Designing a minibinder against UPF0260 protein CMQ38_10240

The target is UPF0260 protein CMQ38_10240 from Gammaproteobacteria.

Target sequence: MANEMNKTEAFWKTTALESMSREQWESLCDGCGKCCLHKLEDEDSGEIAYTRVICRYFEESSCRCQVYSERKKRVPDCVVLRPDNLQSLPWMPETCAYRLLYEGKDLPAWHPLLTGDHQAIHEAGNTVTGKVISEEFVHEDGFEEHVVKWVN

Starting binder sequence: QKKRRLRRVMALNKRFIAIFIDKDGNEHEYEFKAFSAKNAQNTLRWLSKRAERKGDEYVIEINGRLFYLVGYKIYDIDKERFIDFYRIKR

The predicted pose of the binder on its target:
């Protein structure tokens, strides 16, 4: 007899990423906001350094993109995660559910799919809330002073 | 005291070909995008670290396709030159 959780409630353990419904795919996002942060590349190592500077369309109060359905049109540099491009995105935050599942790892204990509580990630300190400044207030040459180490 | 040289990451739009080389020397191509040549190199190192060992070679699955390899090359499409050659060490 199959375990009901494995068949109905834990789809992310049994469903291939490319086979997920849109609803299942979108539910993997924990709302951390880290992918909306501006990034710098170390010219010598190729390492990606995250900044506290965030996309102008990110709404901090809801942890949502204000232009989600039009994000590539409004922000041409936005990287939209798809099942077929995860193999090229090793620089995504280590806590991103899409990266974790691509790597065959478990979801963090605070993930909304595990807790049923969208506030648990905030209590765990894993969102950008309260830690960012909008790109609107940063000169194009002023990003380096905003590099942070709390994005993992 | 050496200062880090950092540049803004703009668009994921530079084009590269990963050329996976199997144990018989056959080459298998996979096109991908990256921010820079260094970013492309780091991406393939990451993929190679995740490769499953299978006998005398490794296997990577990308979008349902299997690539068997002992190493790889990376070609920069826009600059028309190779930027990396790597053999996976057992």
């Amino acid at each position: 007899m199959a375990n009901e959780m494995n068949k109905t409630e834990a789809f992310w353990k049994t469903t291939a990423l490319e086979s997920m419904s849109r609803e299942q795919w979108e539910s993997l996002c924990d709302g951390c906001g880290k992918c909306c942060l501006h990034k710098l590349e170390d010219e010598d190592s190729g390492e990606i350094a995250y900044t506290r500077v965030i996309c102008r369309y990110f709404e901090e109060s809801s942890c949502r993109c204000q232009v989600y359905s039009e994000r590539k049109k409004r922000v041409p540099d936005c990287v939209v995660l798809r099942p077929d491009n995860l193999q090229s995105l090793p620089w995504m935050p280590e806590t991103c559910a899409y990266r974790l599942l691509y790597e065959g790892k478990d979801l963090p204990a605070w993930h909304p799919l595990l807790t049923g509580d969208h506030q648990a990630i905030h209590e765990a300190g894993n969102t950008v809330t309260g830690k960012v400044i909008s790109e609107e207030f940063v000169h194009e040459d002023g990003f380096e002073e905003h590099v942070v180490k709390w994005v993992n | 005291q050496k200062k880090r040289r950092l540049r803004r990451v703009m668009a994921l739009n530079k084009r590269f070909i990963a050329i996976f080389i199997d144990k018989d020397g056959n080459e298998h191509e996979y096109e991908f995008k990256a921010f820079s040549a260094k970013n492309a190199q780091n991406t393939l190192r990451w993929l190679s670290k995740r490769a499953e060992r299978k006998g005398d070679e490794y296997v990577i699955e990308i979008n349902g396709r299997l690539f068997y390899l002992v190493g790889y090359k990376i070609y920069d499409i826009d600059k028309e030159r190779f930027i990396d050659f790597y053999r996976i060490k057992r």

All structures and outcomes here are computed predictions, and none has been measured experimentally.

How does the binder fare with Lys38Ser + Leu47Tyr? It is inferior by the score, so the starting design remains the incumbent. Helix residue Lys38 rests against target Ser45, whereas serine only grazes that loop. Tyr47 adds hydrogen bonds to target Gln87 and Tyr102, but neighbouring binder Trp46 loses its packing with Gln87 and its hydrogen bond to Glu103, which may offset the gain.

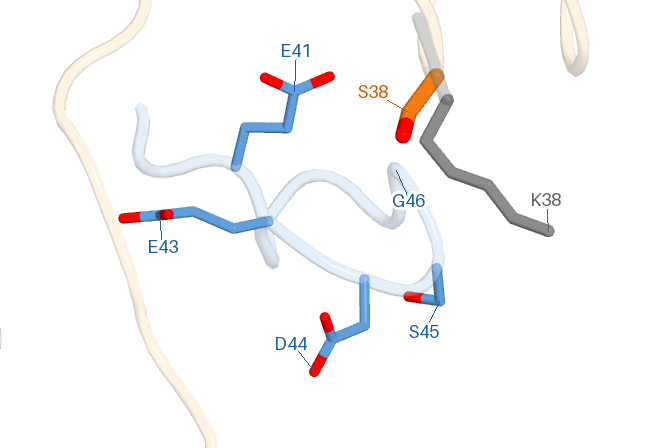
Lys38Ser beside target Glu43, Asp44 and Ser45, with the old side chain gray, the new one orange and target residues blue. Here and below, any dashes link polar atoms that lie close in one sampled model; a bond that most other predictions lack is treated as absent in the text.

What does Leu6His + Ser36Asn do? The result is far inferior by the score. Leu6, in the binder's first strand, lies against target Leu40, Asp42 and Glu144. Histidine hydrogen-bonds to Glu144 but leaves Asp42, which also loses its salt bridge with binder Arg4. Asn36 keeps the loop's hydrogen bond to target Glu41 and adds one to Gly46, yet the new polar contacts apparently fail to compensate.

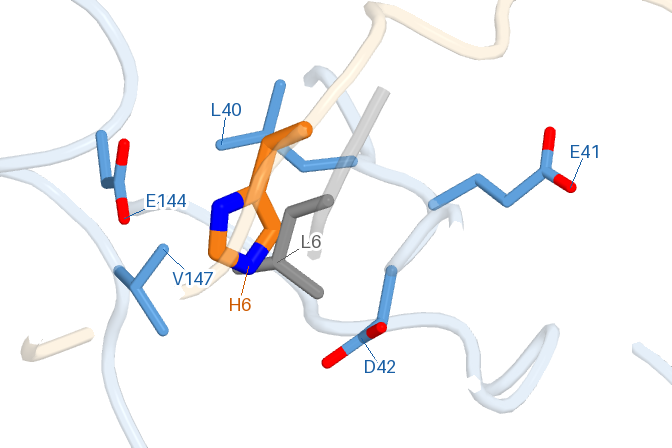
Leu6His with target Leu40, Asp42 and Glu144.

Where does Thr43Val + Ile60Leu + Glu61Arg land? By the score it is inferior to the incumbent. In the helix, Val43 meets target Ser88 and Pro90 just as threonine does. Strand position 60 makes no lasting contact either way, and Arg61 merely brushes target Tyr102. Binder Arg50 slips off target Glu103, but the contacts do little to explain the decline.

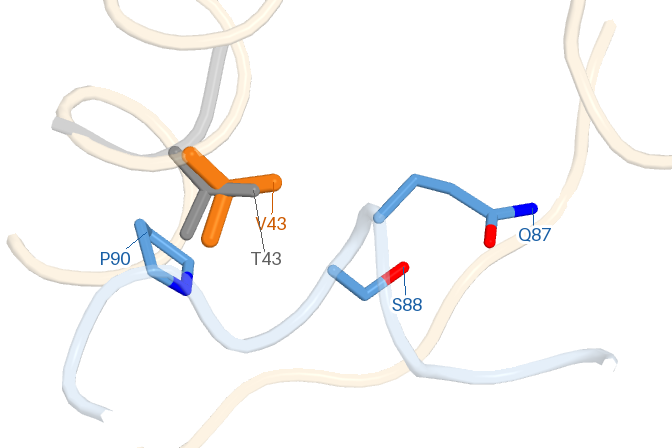
Thr43Val with target Gln87, Ser88 and Pro90.

What follows from Arg7His + Val9Asp? The design becomes far inferior by the score. Binder Arg7 and Val9 pair their backbones with target Glu41 and Lys39, while arginine also forms a salt bridge with Glu41 and valine nestles along the strand. In the variant, His7 pairs with Lys39 instead and Asp9 ends up near target Asp77. Losing a positive charge and a nonpolar side chain plausibly shifts the strand out of register.

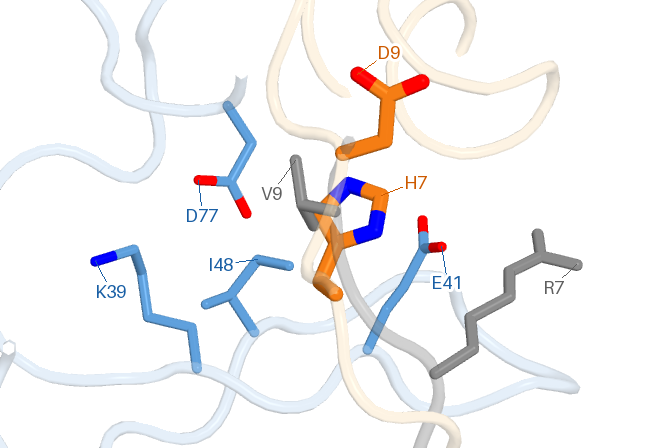
Arg7His + Val9Asp near target Lys39, Glu41 and Asp77, with the old binder laid onto the new pose.

How does Val9Gln + Ser36Lys + Lys38Asn compare? It proves far inferior by the score, and the binder cannot be placed with confidence. The replacements alter Val9's fit along target Lys39 to Glu41, Ser36's hydrogen bond to Glu41 and Lys38's contact with Ser45. A polar residue at position 9 again accompanies a large drop, though its share is uncertain.

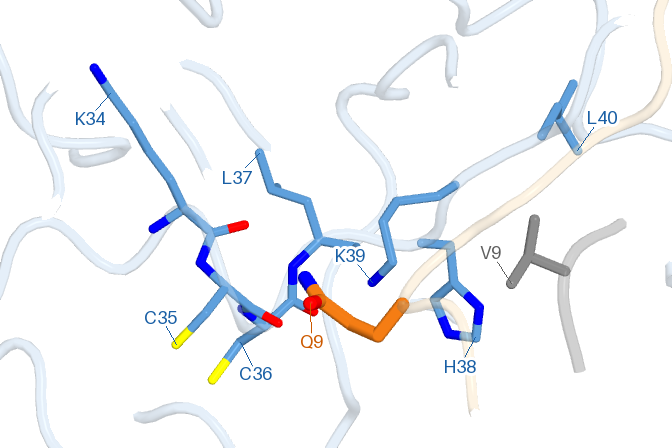
Val9Gln near target His38, Lys39 and Leu40, with the variant laid onto the earlier design's pose.

What comes of Arg4Met + Arg5Glu + Leu6Val? The score marks it as far inferior. The binder's loop arginines form salt bridges, Arg4 with target Asp42 and Glu47, and Arg5 with Glu43 and Asp44. These all vanish, and Glu5 sets a negative charge beside Glu43 while keeping the backbone bond. Val6 still reaches target Leu40 and Glu144, so charge mismatch seems the likelier cause.

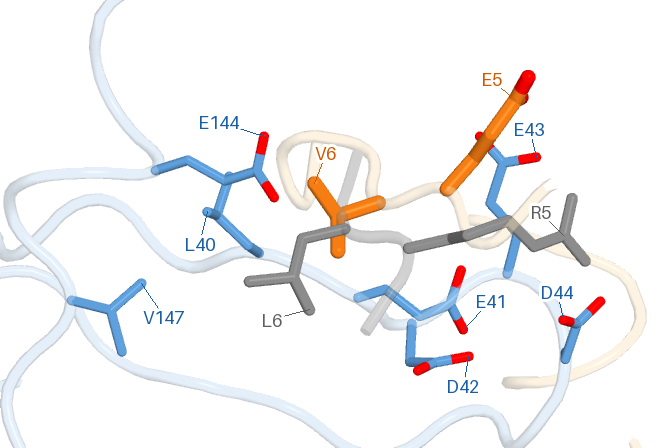
Leu6Val and Arg5Glu with target Leu40, Glu43, Asp44 and Glu144.

What happens with Arg4Gln + Arg7Pro + Phe32Tyr? This variant is far inferior by the score, with no reliable placement on the target. Both arginines that face target Asp42, Glu47 and Glu41 are gone, and proline lacks the backbone NH used in strand pairing. Binder Phe32 only skims target Ser88 in the incumbent, so the arginine replacements are the stronger suspects.

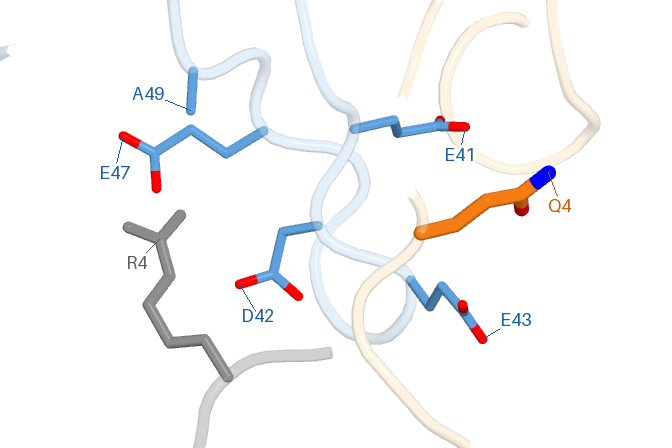
Arg4Gln near target Asp42 and Glu47, with the variant laid onto the earlier design's pose.

How does Leu12Lys + Asn63Gln turn out? It is inferior by the score. In the binder's loops, Gln63 preserves asparagine's packing and hydrogen bond with target Asp84, but Lys12 abandons leucine's contact with target Val79 and hardly reaches Asp77. The lost hydrophobic contact is the more probable cost.

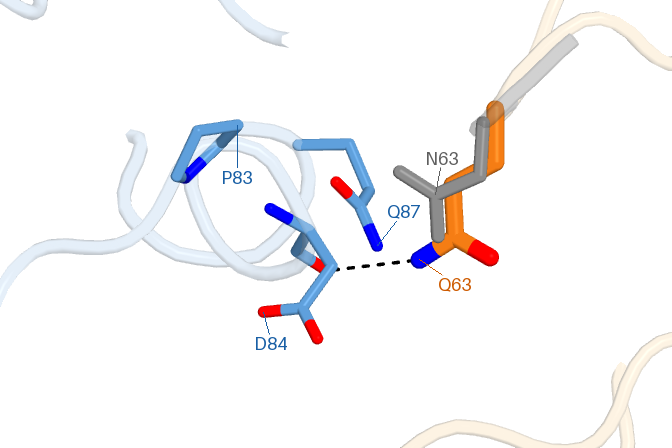
Asn63Gln with target Pro83, Asp84 and Gln87.

What is the effect of Tyr30Phe + Ile62Leu? The variant is about level by the score, and the incumbent stays. Both strand positions face target Gln87. Phe30 trades tyrosine's hydrogen bond for packing, and Leu62 sits against Gln87 as isoleucine does. This suggests that the hydroxyl is dispensable and that a similar nonpolar side chain serves at position 62.

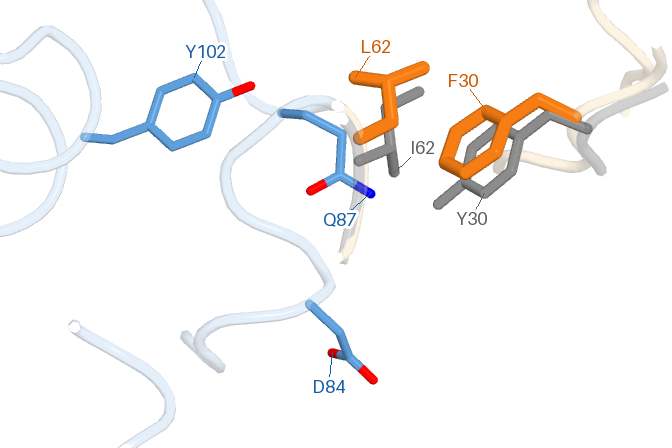
Tyr30Phe + Ile62Leu with target Asp84, Gln87 and Tyr102.

Where does Met10Leu + Leu47Ala leave the design? By the score, it is inferior. Loop position 10 scarcely meets target Asp77 with either side chain. In the helix, alanine appears too short to keep Leu47's contact with target Gln87, and nearby binder Arg50 comes away from target Glu103.

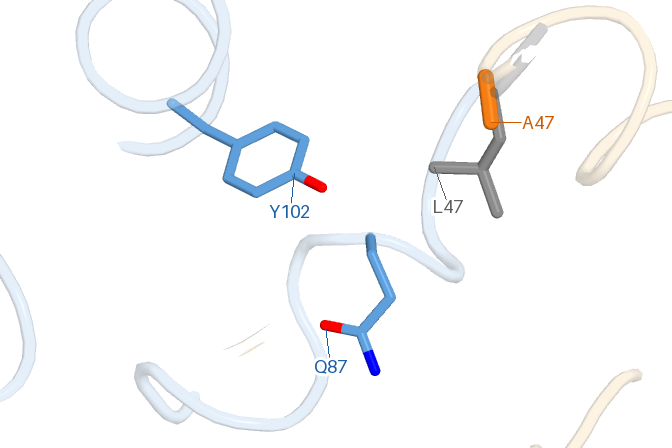
Leu47Ala with target Gln87 and Tyr102.

What does Arg4Leu + Arg5Leu + Tyr30Arg bring? The outcome is far inferior by the score. The leucines still lie against target Asp42 and Glu43, and position 5 retains its backbone bond, but the salt bridges disappear. Arg30 also loses tyrosine's hydrogen bond to target Gln87. Since Phe30 does without that bond, the acidic loop probably needs positive charge more than simple contact.

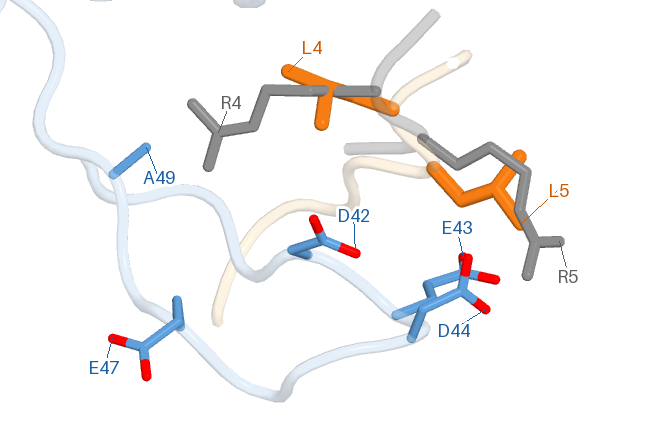
Arg5Leu and Arg4Leu with target Asp42, Glu43, Asp44 and Glu47.

How does Thr43Ile + Leu47Ile + Ile62Thr perform? It comes out inferior by the score. Ile43 maintains contact with target Ser88 and Pro90, and Ile47 with Gln87, but the smaller, polar Thr62 nearly loses Gln87. Binder Arg50 gains a hydrogen bond to target Tyr102 while leaving Glu103. Thinner packing around Gln87 may contribute, although no replacement is isolated.

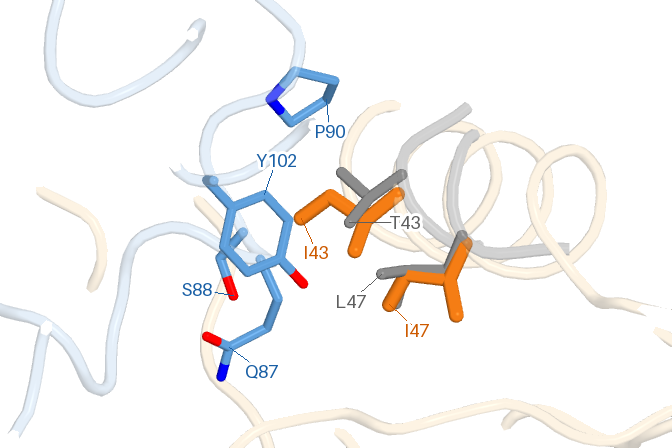
Thr43Ile and Leu47Ile with target Gln87, Ser88, Pro90 and Tyr102.

What results from Arg7Ile + Trp46Tyr? The pair is inferior by the score. Ile7 touches target Glu41 without arginine's salt bridge or backbone bond. In the helix, Tyr46 keeps tryptophan's contacts with target Pro90, Tyr102 and Glu103, but the smaller ring misses Gln87. Either loss could matter, and a new backbone bond from binder Ala11 to target Asp77 does not rescue the design.

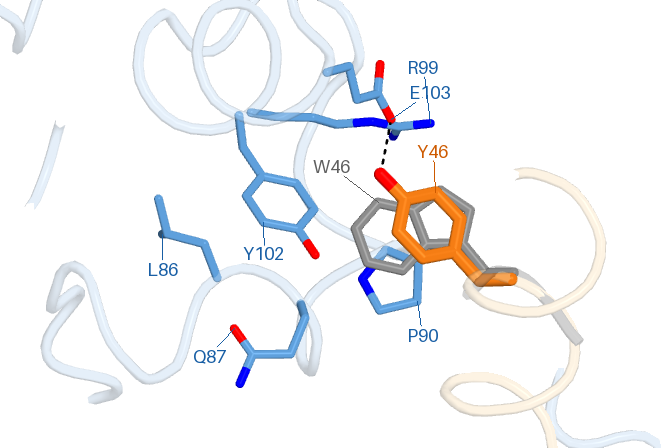
Trp46Tyr with target Gln87, Pro90, Tyr102 and Glu103.

How does Asn39Gln + Arg50Ile + Lys54Asn compare? It is superior by the score and becomes the incumbent. Helix residue Ile50 gives up arginine's hydrogen bond to target Tyr102 but still lies against Tyr102 and Glu103, where a compact nonpolar side chain may suit the aromatic ring. Gln39 makes only glancing contacts, and position 54 stays off the target. Binder Glu61 now hydrogen-bonds to Tyr102 through the backbone, while approaching the like charge of target Glu18. The credit cannot be assigned to one replacement.

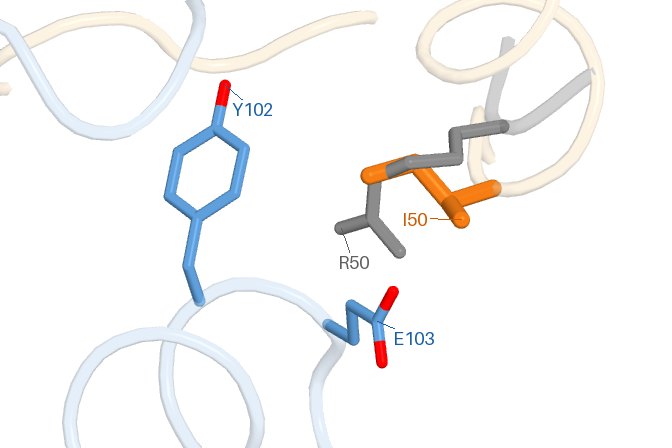
Arg50Ile with target Tyr102 and Glu103.

What does Lys38Asn + Ile62Tyr do to the new incumbent? It makes it far inferior by the score. Asn38 hydrogen-bonds to the backbone of target Glu43, where lysine only skims the loop, and Tyr62 still meets target Gln87. Elsewhere, binder Arg5 loses its salt bridge to Glu43, Leu12 leaves Val79 and Tyr30 loses its bond to Gln87. Removing a positive charge near the acidic loop, or adding bulk at position 62, may unsettle the fit.

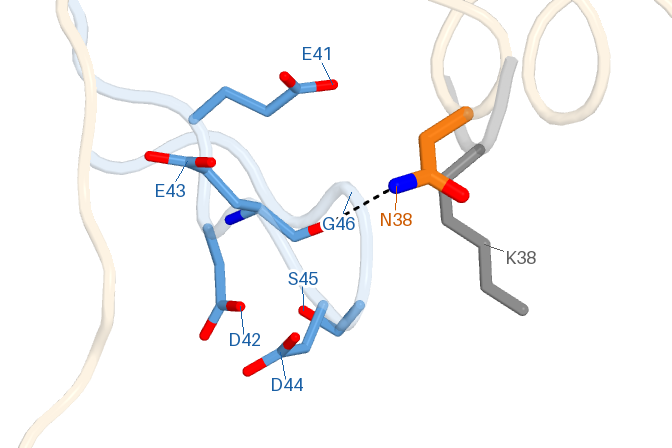
Lys38Asn with target Glu43, Asp44, Ser45 and Gly46.

How does Phe32Ile + Glu61Arg fare? The variant is superior by the score and takes over as incumbent. Arg61 turns the like-charge encounter with target Glu18 into a salt bridge and keeps the backbone bond to Tyr102. Ile32, like phenylalanine, only grazes target Ser88, and binder Tyr30 leaves Gln87. The charge reversal is the likely benefit, but context seems to matter: in the inferior third round, with different companions and Arg50 still present, Arg61 makes no such bridge.

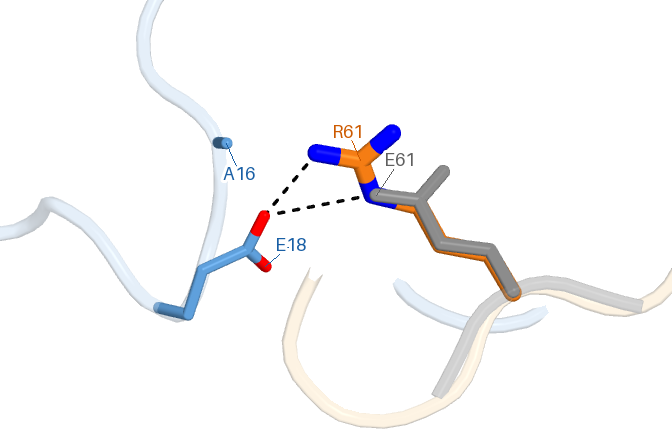
Glu61Arg with target Ala16 and Glu18.

What comes of Leu12Gly + Ser36Leu + Asn42Phe? It is far inferior by the score, and the prediction settles on no trustworthy arrangement. Glycine removes the side chain that meets target Val79. Leucine and phenylalanine cannot supply the side-chain hydrogen bonds that Ser36 offers target Glu41 and Asn42 offers the backbone of Ser45 and Gly46. Any of these could contribute.

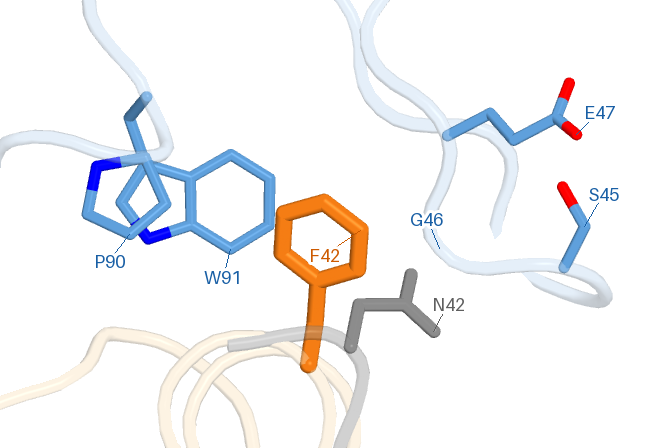
Asn42Phe with target Ser45, Gly46 and Glu47.

The best design overall carries Phe32Ile + Asn39Gln + Arg50Ile + Lys54Asn + Glu61Arg. It is far superior to the start by the score, and its interface is predicted with confidence.

Final binder sequence: QKKRRLRRVMALNKRFIAIFIDKDGNEHEYEIKAFSAKQAQNTLRWLSKIAERNGDEYVIRINGRLFYLVGYKIYDIDKERFIDFYRIKR

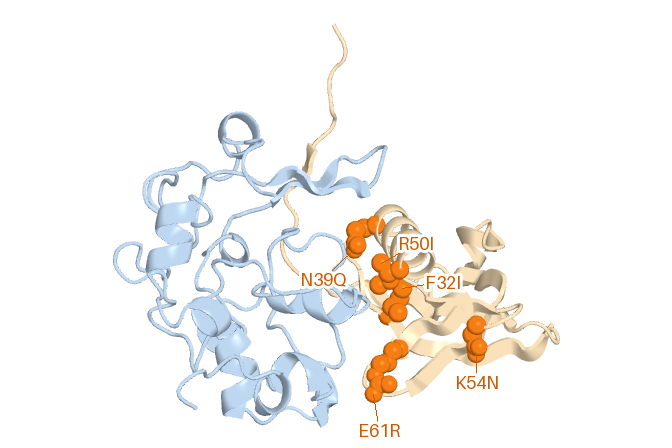
The whole final complex, with the target pale blue, the binder pale orange and side chains that differ from the start as orange spheres.

The predictions favor a positively charged binder strand paired along target Lys39 to Glu43. That means arginines at binder positions 4, 5 and 7 facing target Glu41 to Asp44, and nonpolar Leu6, Val9 and Leu12 against target Leu40 and Val79. Small polar Ser36 and Asn42 supply hydrogen bonds nearby, with Lys38 beside the acidic loop.

Across target Gln87, Pro90, Tyr102 and Glu103, they favor the broad ring of binder Trp46, supported by Thr43, Leu47, Ile50 and isoleucine or leucine at 62. Binder Arg61 suits target Glu18 when the pose brings them together.

Since every round combines replacements, these preferences are inferences. The predictions argue against removing or reversing the strand's positive charges, placing proline in it, making position 9 polar, shrinking the side chains around target Gln87, and assuming that an extra hydrogen bond repays lost packing or a lost salt bridge.